The target is a phasin domain-containing protein from Sphingomonadaceae.

Target sequence: MTMALTPDQLLAQRAELDKQIAVSNLPGLKAFKAALASGKVATLADDLAALLPQLASDNTMGTPFQQATALISVVRGVTDMFDREVERVQALADAQTGPAAE

Starting minibinder sequence: SDKELLEAEKKNLDEAKEAFKVVKEKFDKASEKKKKKNKKAVDLIEKNLKRLEKKFKARPKNLTFNQRISVIISIIEFELIKAVLPILLPILS

Computed backbone of the complex, before any changes:
């Protein structure tokens, strides 16, 4: 009496596997986020951003300023992206251990 | 591979140190006014380069997963330093 899964049931299985894959990545995501914080990437980027205006007020439109500003922005964006992804995957993990785990 | 990651870290360290050496030489010869204005920036870069060099010298030949991530993070920090040094050089000249 084994019936083939319906398209809706197959999509639900895929969604559940996707959640399980995401949750399995949580230790790695947390390690990367911790390494970003421990390596002081965000702190260094913030310290450099604070110093740029003081260093060369007359050089605000120069190529070195544009390149440094862009790199600092990208680094800050990557940090935010990992923070958001950790929060998203942590919420998925908490949902698995909440009412369903009981 | 771990060897390729460590070689990349070493290359970035050497590039950042070379660029900083030039900036430091200009800083040491700069006027009292320029030294006072730029001391905080030069000290910040020097402190971070020493920290990053110490981390590199402590790297084992075979890296754990967390250590591979640490190498990548150090490379990003070297890139941040290398981006700022060209701004300091003309200021101190």
């Amino acid at each position: 009496m084994t019936m083939a899964l319906t398209p809706d049931q197959l999509l639900a299985q895929r969604a559940e596997l996707d959640k399980q894959i995401a949750v399995s990545n949580l230790p790695g995501l947390k390690a990367f986020k911790a390494a970003l914080a421990s390596g002081k990437v965000a702190t260094l980027a913030d310290d450099l951003a604070a110093l740029l205006p003081q260093l060369a007020s007359d050089n605000t439109m120069g190529t070195p300023f544009q390149q440094a500003t862009a790199l600092i922005s990208v680094v800050r964006g990557v940090t935010d992206m990992f923070d958001r992804e950790v929060e998203r995957v942590q919420a998925l993990a908490d949902a698995q251990t909440g009412p369903a785990a009981e | 591979s771990d060897k390729e990651l460590l070689e990349a870290e070493k290359k970035n360290l050497d590039e950042a140190k070379e660029a900083f050496k030039v900036v430091k030489e200009k800083f040491d010869k700069a006027s009292e006014k320029k030294k006072k204005k730029n001391k905080k920036a030069v000290d910040l870069i020097e402190k971070n380069l020493k920290r990053l060099e110490k981390k590199f010298k402590a790297r084992p030949k075979n890296l754990t997963f967390n250590q591979r991530i640490s190498v990548i993070i150090s490379i990003i920090e070297f890139e941040l330093i290398k981006a700022v040094l060209p701004i300091l050089l003309p200021i101190l000249s």

All structures and outcomes described here are computational predictions, not experimental measurements.

## Round 1: L44N

In helix 2 of the starting design, Leu44 rests against the target's Asp47. L44N replaces it with a polar amide of similar size. The complex between the target and the L44N variant is predicted to be less tight than the starting complex. The variant cannot be placed reliably on the target, so its contacts are unknown. The design may, in this form, depend on the leucine's packing or on its greater tendency to form a helix. The starting design remains the current lead.

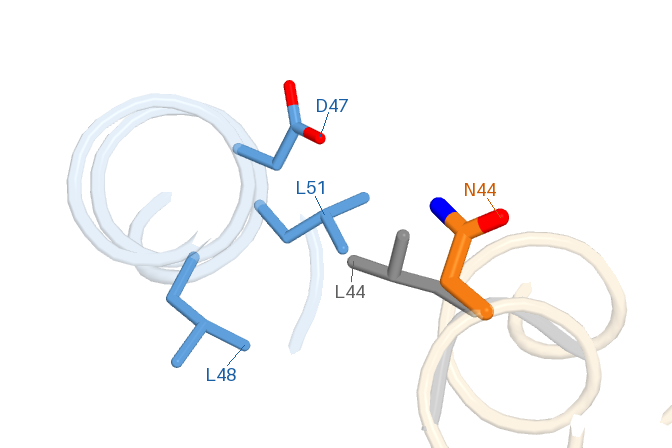
L44N is laid onto the starting pose near target Asp47, Leu48 and Leu51, with the old side chain in gray, the new one in orange and target residues in blue. Throughout, dashed lines are the polar contacts of just the one model drawn; the description keeps to bonds found in a majority of the models.

## Round 2: L44V/L80A/A83T

L44V/L80A/A83T alters the same binder leucine and two residues of helix 3. Of these, Leu80 sits among the target's Leu44, Ala45, Leu71, Ile72 and Val75, while Ala83 meets its Ala68. Predicted affinity for the variant goes down, and the current lead is unchanged. No dependable binding arrangement emerges. Alanine would leave much of the hydrophobic site around binder position 80 empty, a plausible cost that cannot be separated from those of the other substitutions.

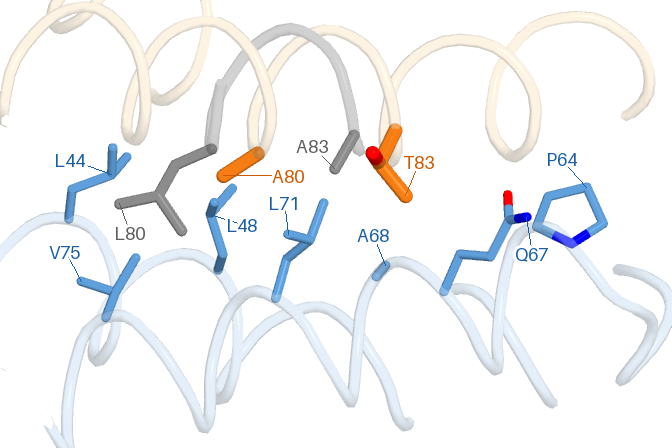
L80A and A83T are shown with target residues including Leu44, Ala68, Leu71 and Val75.

## Round 3: L44H/I69M/L80W

L44H/I69M/L80W replaces the same two binder leucines along with Ile69, which lies in helix 3 against the target's Phe32 and Ala35. After these substitutions, the computed affinity is lower, and none is kept. The binder's placement is again uncertain. Tryptophan may be too bulky for the site that holds Leu80, although the histidine or methionine could also be responsible.

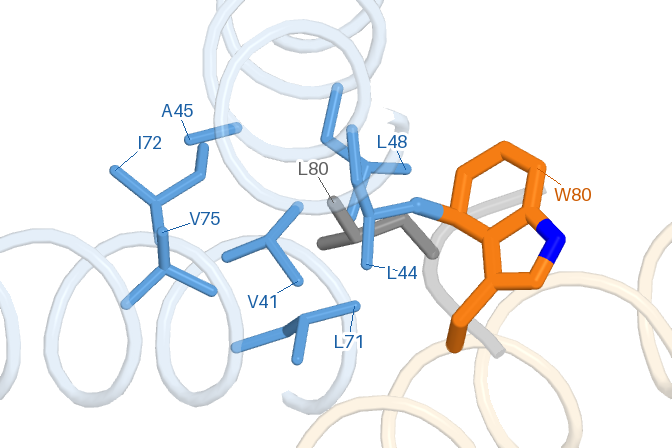
L80W is shown among target Val41, Leu44, Ala45, Leu48, Leu71, Ile72 and Val75.

## Round 4: E79Q

Binder Glu79, in helix 3, only grazes the target's Leu71. E79Q removes its charge while preserving its shape. The variant is predicted to bind more tightly than the current lead, and takes its place. Gln79 makes the same marginal contact, so packing does not explain the gain. A neutral amide may simply be easier than a carboxylate to hold beside a hydrophobic surface.

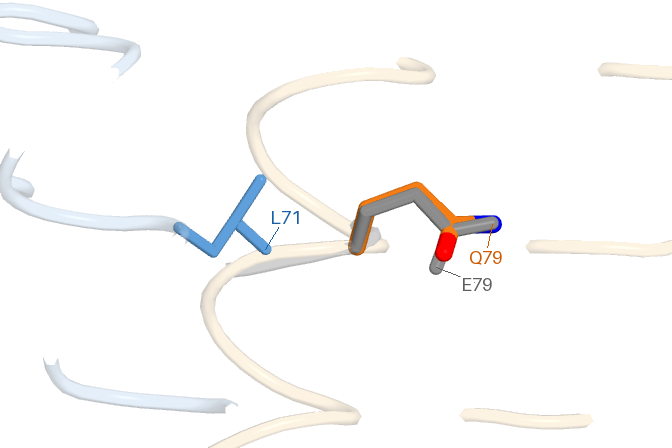
E79Q is shown beside target Leu71.

## Round 5: K37I/P90Q/I91V

K37I/P90Q/I91V spans two binder helices. In helix 2, Lys37 forms a salt bridge with the target's Asp58 and a backbone hydrogen bond to its Gln54. In helix 3, Pro90 has no stable partner, while Ile91 lies against target Leu55, Asp58 and Asn59. Predicted affinity goes down, and the variant is set aside.

Ile37 retains the hydrogen bond but loses the salt bridge, Val91 scarcely reaches the target, and Gln90 stays unengaged. The losses presumably outweigh a new contact between binder Leu44 and target Leu48, though no single substitution can be blamed.

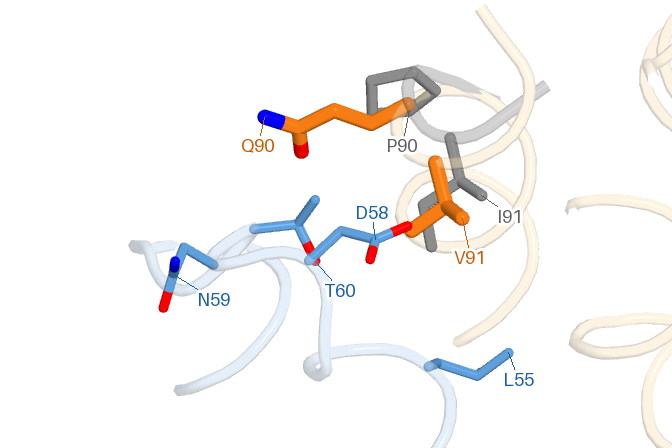
I91V and P90Q are shown with target Leu55, Asp58, Asn59 and Thr60.

## Round 6: I87W

I87W enlarges binder Ile87, a helix 3 residue nestled against the target's Leu55, Pro64 and Phe65. After this substitution, the modelled affinity is far lower, so isoleucine stays. The variant has no well-defined position on the target. Since both side chains are hydrophobic, the likely difficulty is shape: a broad, rigid indole may not fit where isoleucine does.

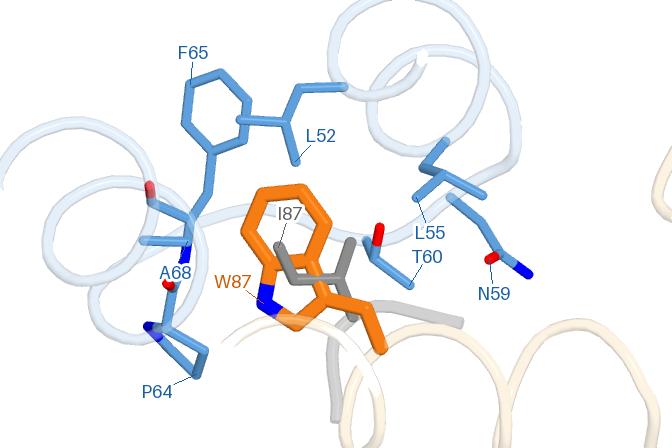
I87W is shown with target residues including Leu52, Leu55, Pro64 and Phe65.

## Round 7: I69P

I69P places a proline in the early part of binder helix 3, where Ile69 contacts the target's Phe32 and Ala35. The resulting complex is predicted to be tighter than that of the current lead, and I69P is carried forward with E79Q.

Pro69 rests on target Ala31 and Phe32. Nearby, binder Phe65 gains a contact with target Pro27, and binder Ile72 with target Phe32. Proline often disrupts helices because it lacks a backbone amide hydrogen, but here its compact ring or a local bend may bring the neighbouring turns closer to the target.

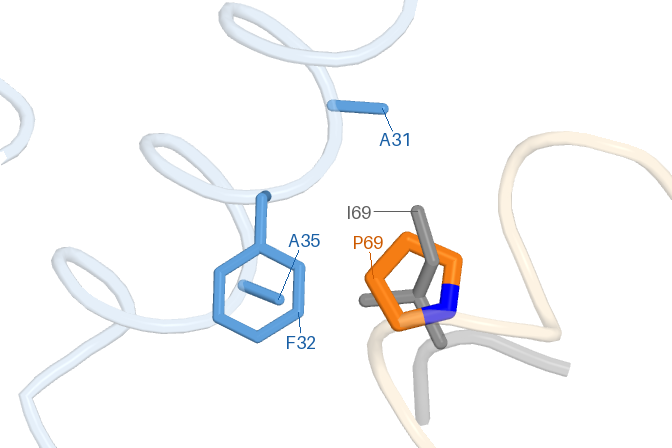
I69P is shown with target Ala31, Phe32 and Ala35.

## Round 8: N66A

N66A shortens binder Asn66, which brushes the target's Ala31 from helix 3. Predicted affinity stays about the same, and the current lead stands. Ala66 touches that residue just as lightly, suggesting that the amide contributes little.

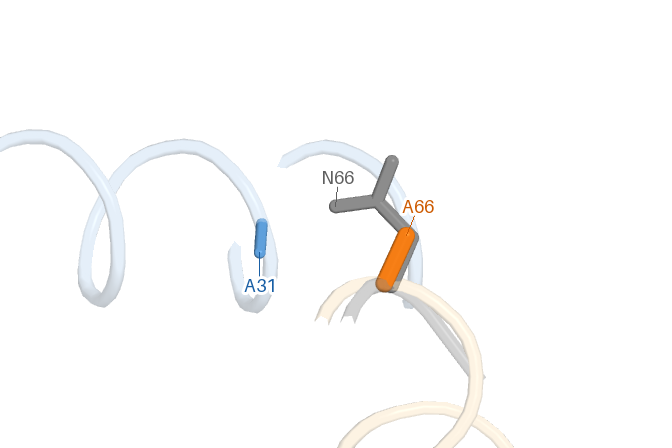
N66A is shown beside target Ala31.

## Round 9: S70E/I73V/F78L

S70E/I73V/F78L falls entirely within binder helix 3. Ser70 skims the target's Ala35, Ile73 contacts its Phe32, Ala35, Leu36 and Val41, and Phe78 has no consistent partner. After these substitutions, the expected affinity is essentially unchanged, and the variant is not adopted. Val73 loses target Phe32 but keeps the other partners, while Glu70 and Leu78 remain peripheral. The smaller branched residue apparently preserves enough packing, although offsetting effects are possible.

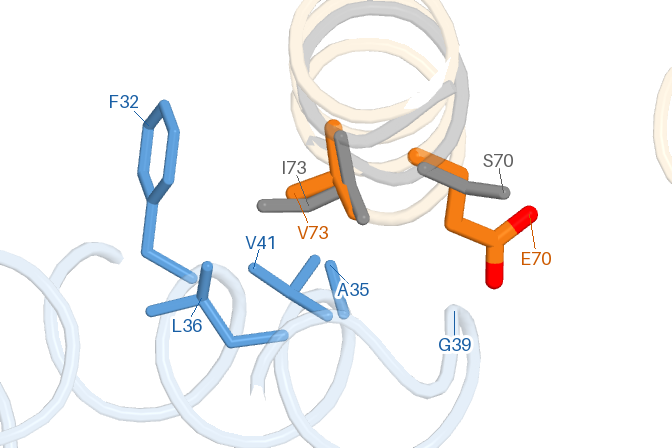
I73V and S70E are shown with target Phe32, Ala35, Leu36, Gly39 and Val41.

## Round 10: R51L/F65R/L80E

R51L/F65R/L80E removes one charge from the binder and adds two. Arg51 of helix 2 lies along the target's Lys40, Phe65 of helix 3 covers its Pro27 and Gly28, and Leu80 fills the hydrophobic site described above. The variant is predicted to bind far less tightly than the current lead and is dropped.

Leu51 hardly reaches target Lys40, Arg65 keeps only target Pro27, and Glu80 loses target Leu71 and Ile72. Binder Ile91 also parts from target Asp58, and new contacts from binder Glu77 and Pro90 do not compensate. Burying a carboxylate among nonpolar residues is probably costly, but its share of the loss is not isolated.

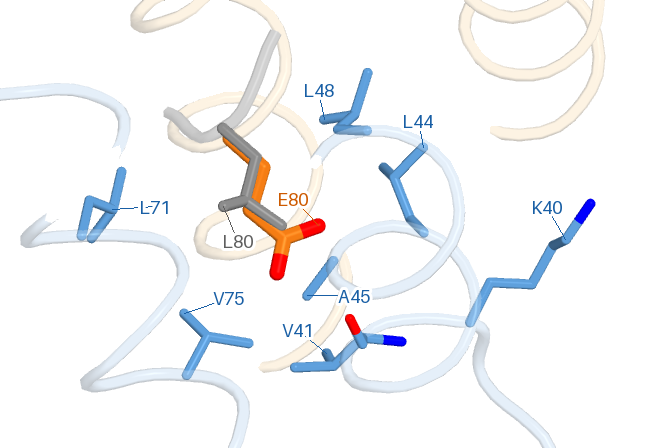
L80E is shown with target residues including Leu44, Ala45, Leu71 and Val75.

## Round 11: A19L

A19L enlarges Ala19 in binder helix 1, which makes no persistent contact with the target. Predicted affinity stays roughly level, and alanine is retained. Leu19 finds no partner either, presumably because it lies too far from the interface.

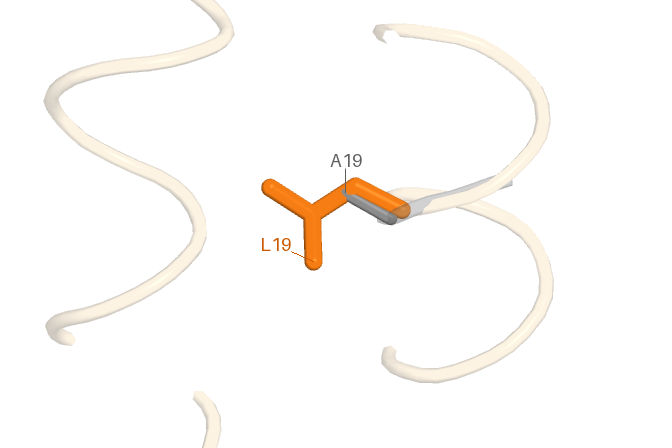
A19L is shown with no target residue near enough to be drawn.

## Round 12: L88I

L88I exchanges binder Leu88, which meets the target's Leu55 from helix 3, for its isomer. After L88I, the computed affinity is about the same, leaving the current lead in place. Ile88 keeps that contact, which seems to tolerate either branching pattern.

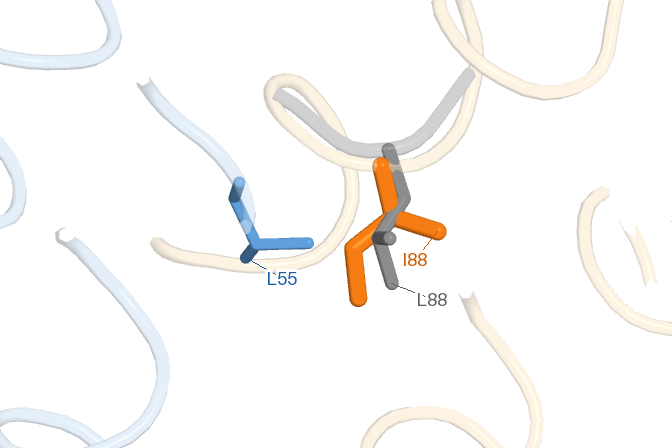
L88I is shown beside target Leu55.

## Round 13: I76Q/E77K/A83G

I76Q/E77K/A83G changes the middle of binder helix 3. Ile76 contacts the target's Val75 and Ala83 its Ala68, while Glu77 lies against target Val41 and Leu44 and hydrogen-bonds to the backbone of the former. The modelled complex is far less tight than that of the current lead, and the substitutions are discarded.

Gln76 and Gly83 make only glancing contacts. Lys77 keeps the packing but bonds to the backbone of target Gly39 instead, and binder Ala41, Arg51 and Ile91 each lose a contact. Reduced hydrophobic surface, a hydrogen-bond donor replacing an acceptor, and a helix loosened by glycine could all contribute.

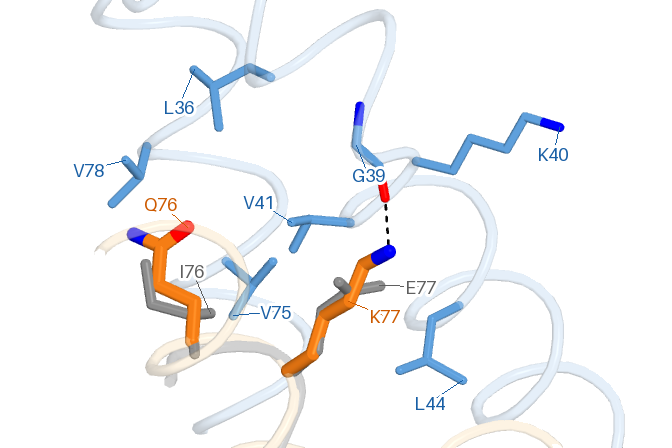
E77K and I76Q are shown with target residues including Gly39, Val41, Leu44 and Val75.

## Round 14: N38Y

N38Y introduces an aromatic ring in binder helix 2, where Asn38 just reaches the target's Leu55. Predicted affinity stays about the same, and the substitution is not kept. Tyr38 settles against that leucine and hydrogen-bonds to target Asp58. The contacts do not explain the absence of a gain, though a hydrogen bond that merely replaces one to water often adds little.

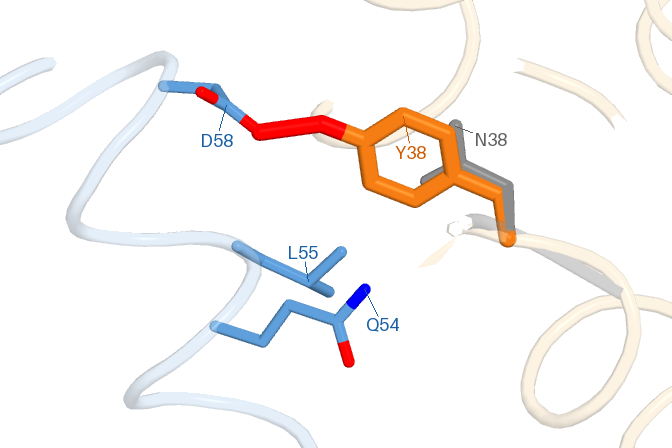
N38Y is shown with target Gln54, Leu55 and Asp58.

## Round 15: N66Q

N66Q lengthens binder Asn66, which lightly touches the target's Ala31. After N66Q, the expected affinity is much the same, and asparagine stays. Gln66 makes fuller contact with that alanine, but taken with N66A, the result suggests that side-chain length matters little here.

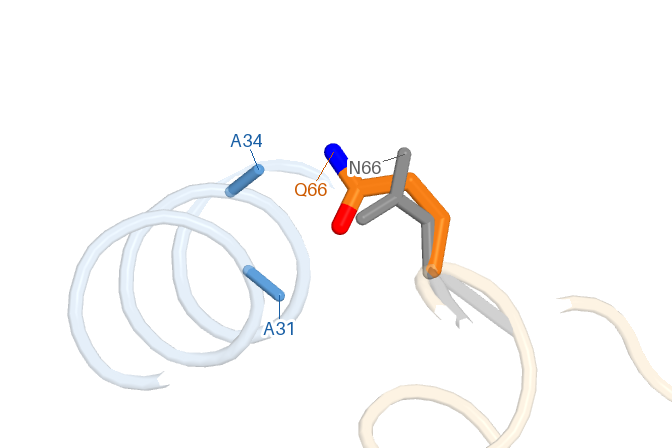
N66Q is shown with target Ala31 and Ala34.

## Round 16: L44N/S70E/P90I

L44N/S70E/P90I replaces binder Leu44, now against the target's Asp47 and Leu48, together with Ser70, which skims its Ala35, and the unengaged Pro90 near the end of helix 3. The variant is predicted to bind more tightly than the current lead and replaces it.

Ile90 lies against target Leu55 and Pro64, whereas Asn44 and Glu70 make only faint contact. Binder Ile76 and Leu80 gain target Val41, and binder Glu77 adds a hydrogen bond to the backbone of target Lys40. In exchange, the binder loses the Lys37 salt bridge and contacts from Ala41 and Ile73.

Because L44N alone was unfavorable and S70E appeared in a neutral variant, P90I is the likeliest source of the gain, perhaps by adding hydrophobic surface and steadying the helix end. It is not tested alone, however, and L44N may act differently in this altered background.

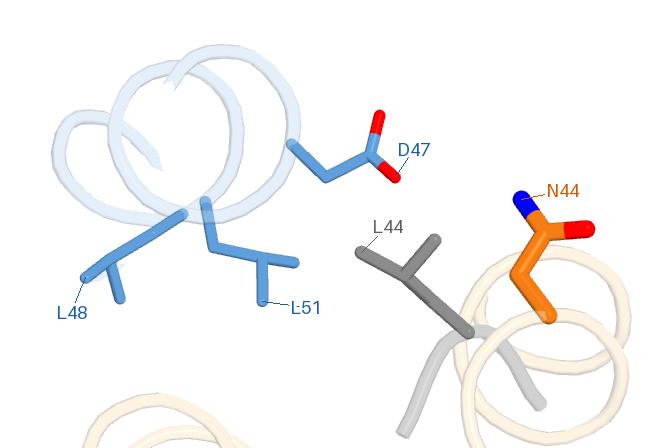
L44N is shown with target Asp47, Leu48 and Leu51.

## The resulting design

The best design carries L44N/I69P/S70E/E79Q/P90I. It is predicted to bind far more tightly than the starting design, and its interface is modelled with confidence.

Final sequence: SDKELLEAEKKNLDEAKEAFKVVKEKFDKASEKKKKKNKKAVDNIEKNLKRLEKKFKARPKNLTFNQRPEVIISIIEFQLIKAVLPILLIILS

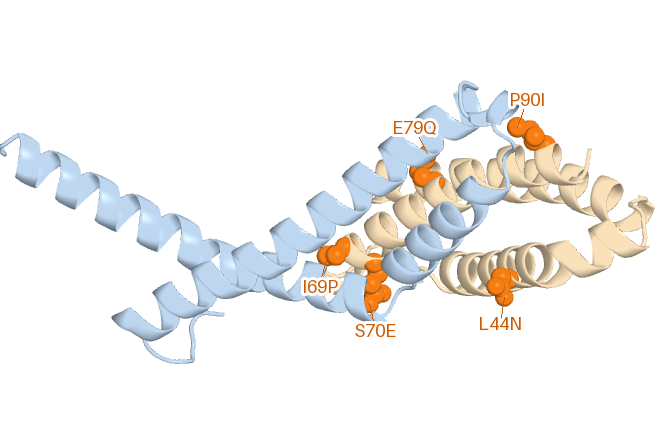
The whole final complex shows the target in pale blue and the binder in pale orange, with side chains that differ from the start as orange spheres.

The predictions favor a binder that presents a long, closely fitted hydrophobic face on helix 3, with lighter support from Asn48 and Arg51 on helix 2. At one end, an aromatic Phe65, a compact Pro69 and aliphatic residues at 72 and 73 cover the target helix from Pro27 to Leu36. In the middle, binder Ile76 and Leu80 supply medium-sized aliphatic side chains, and Glu77 accepts hydrogen bonds from the backbone of target Lys40 and Val41. Glutamine is preferred to glutamate at binder position 79. At the other end, binder Ala83, Val84, Ile87, Leu88 and Ile90 together cover target Leu48, Leu51, Leu55 and Pro64, with binder Ile91 alongside.

The clearest substitution to avoid is tryptophan at binder position 87. Combined substitutions also argue, less directly, against a very small, bulky or charged residue at 80, and against pairing a polar 76 with a positive 77 and glycine at 83. Asparagine at 44 is unfavorable in the starting design but tolerated in the final one. The changes tried at binder positions 19, 38, 66 and 88 leave predicted affinity about level, even where they add contacts.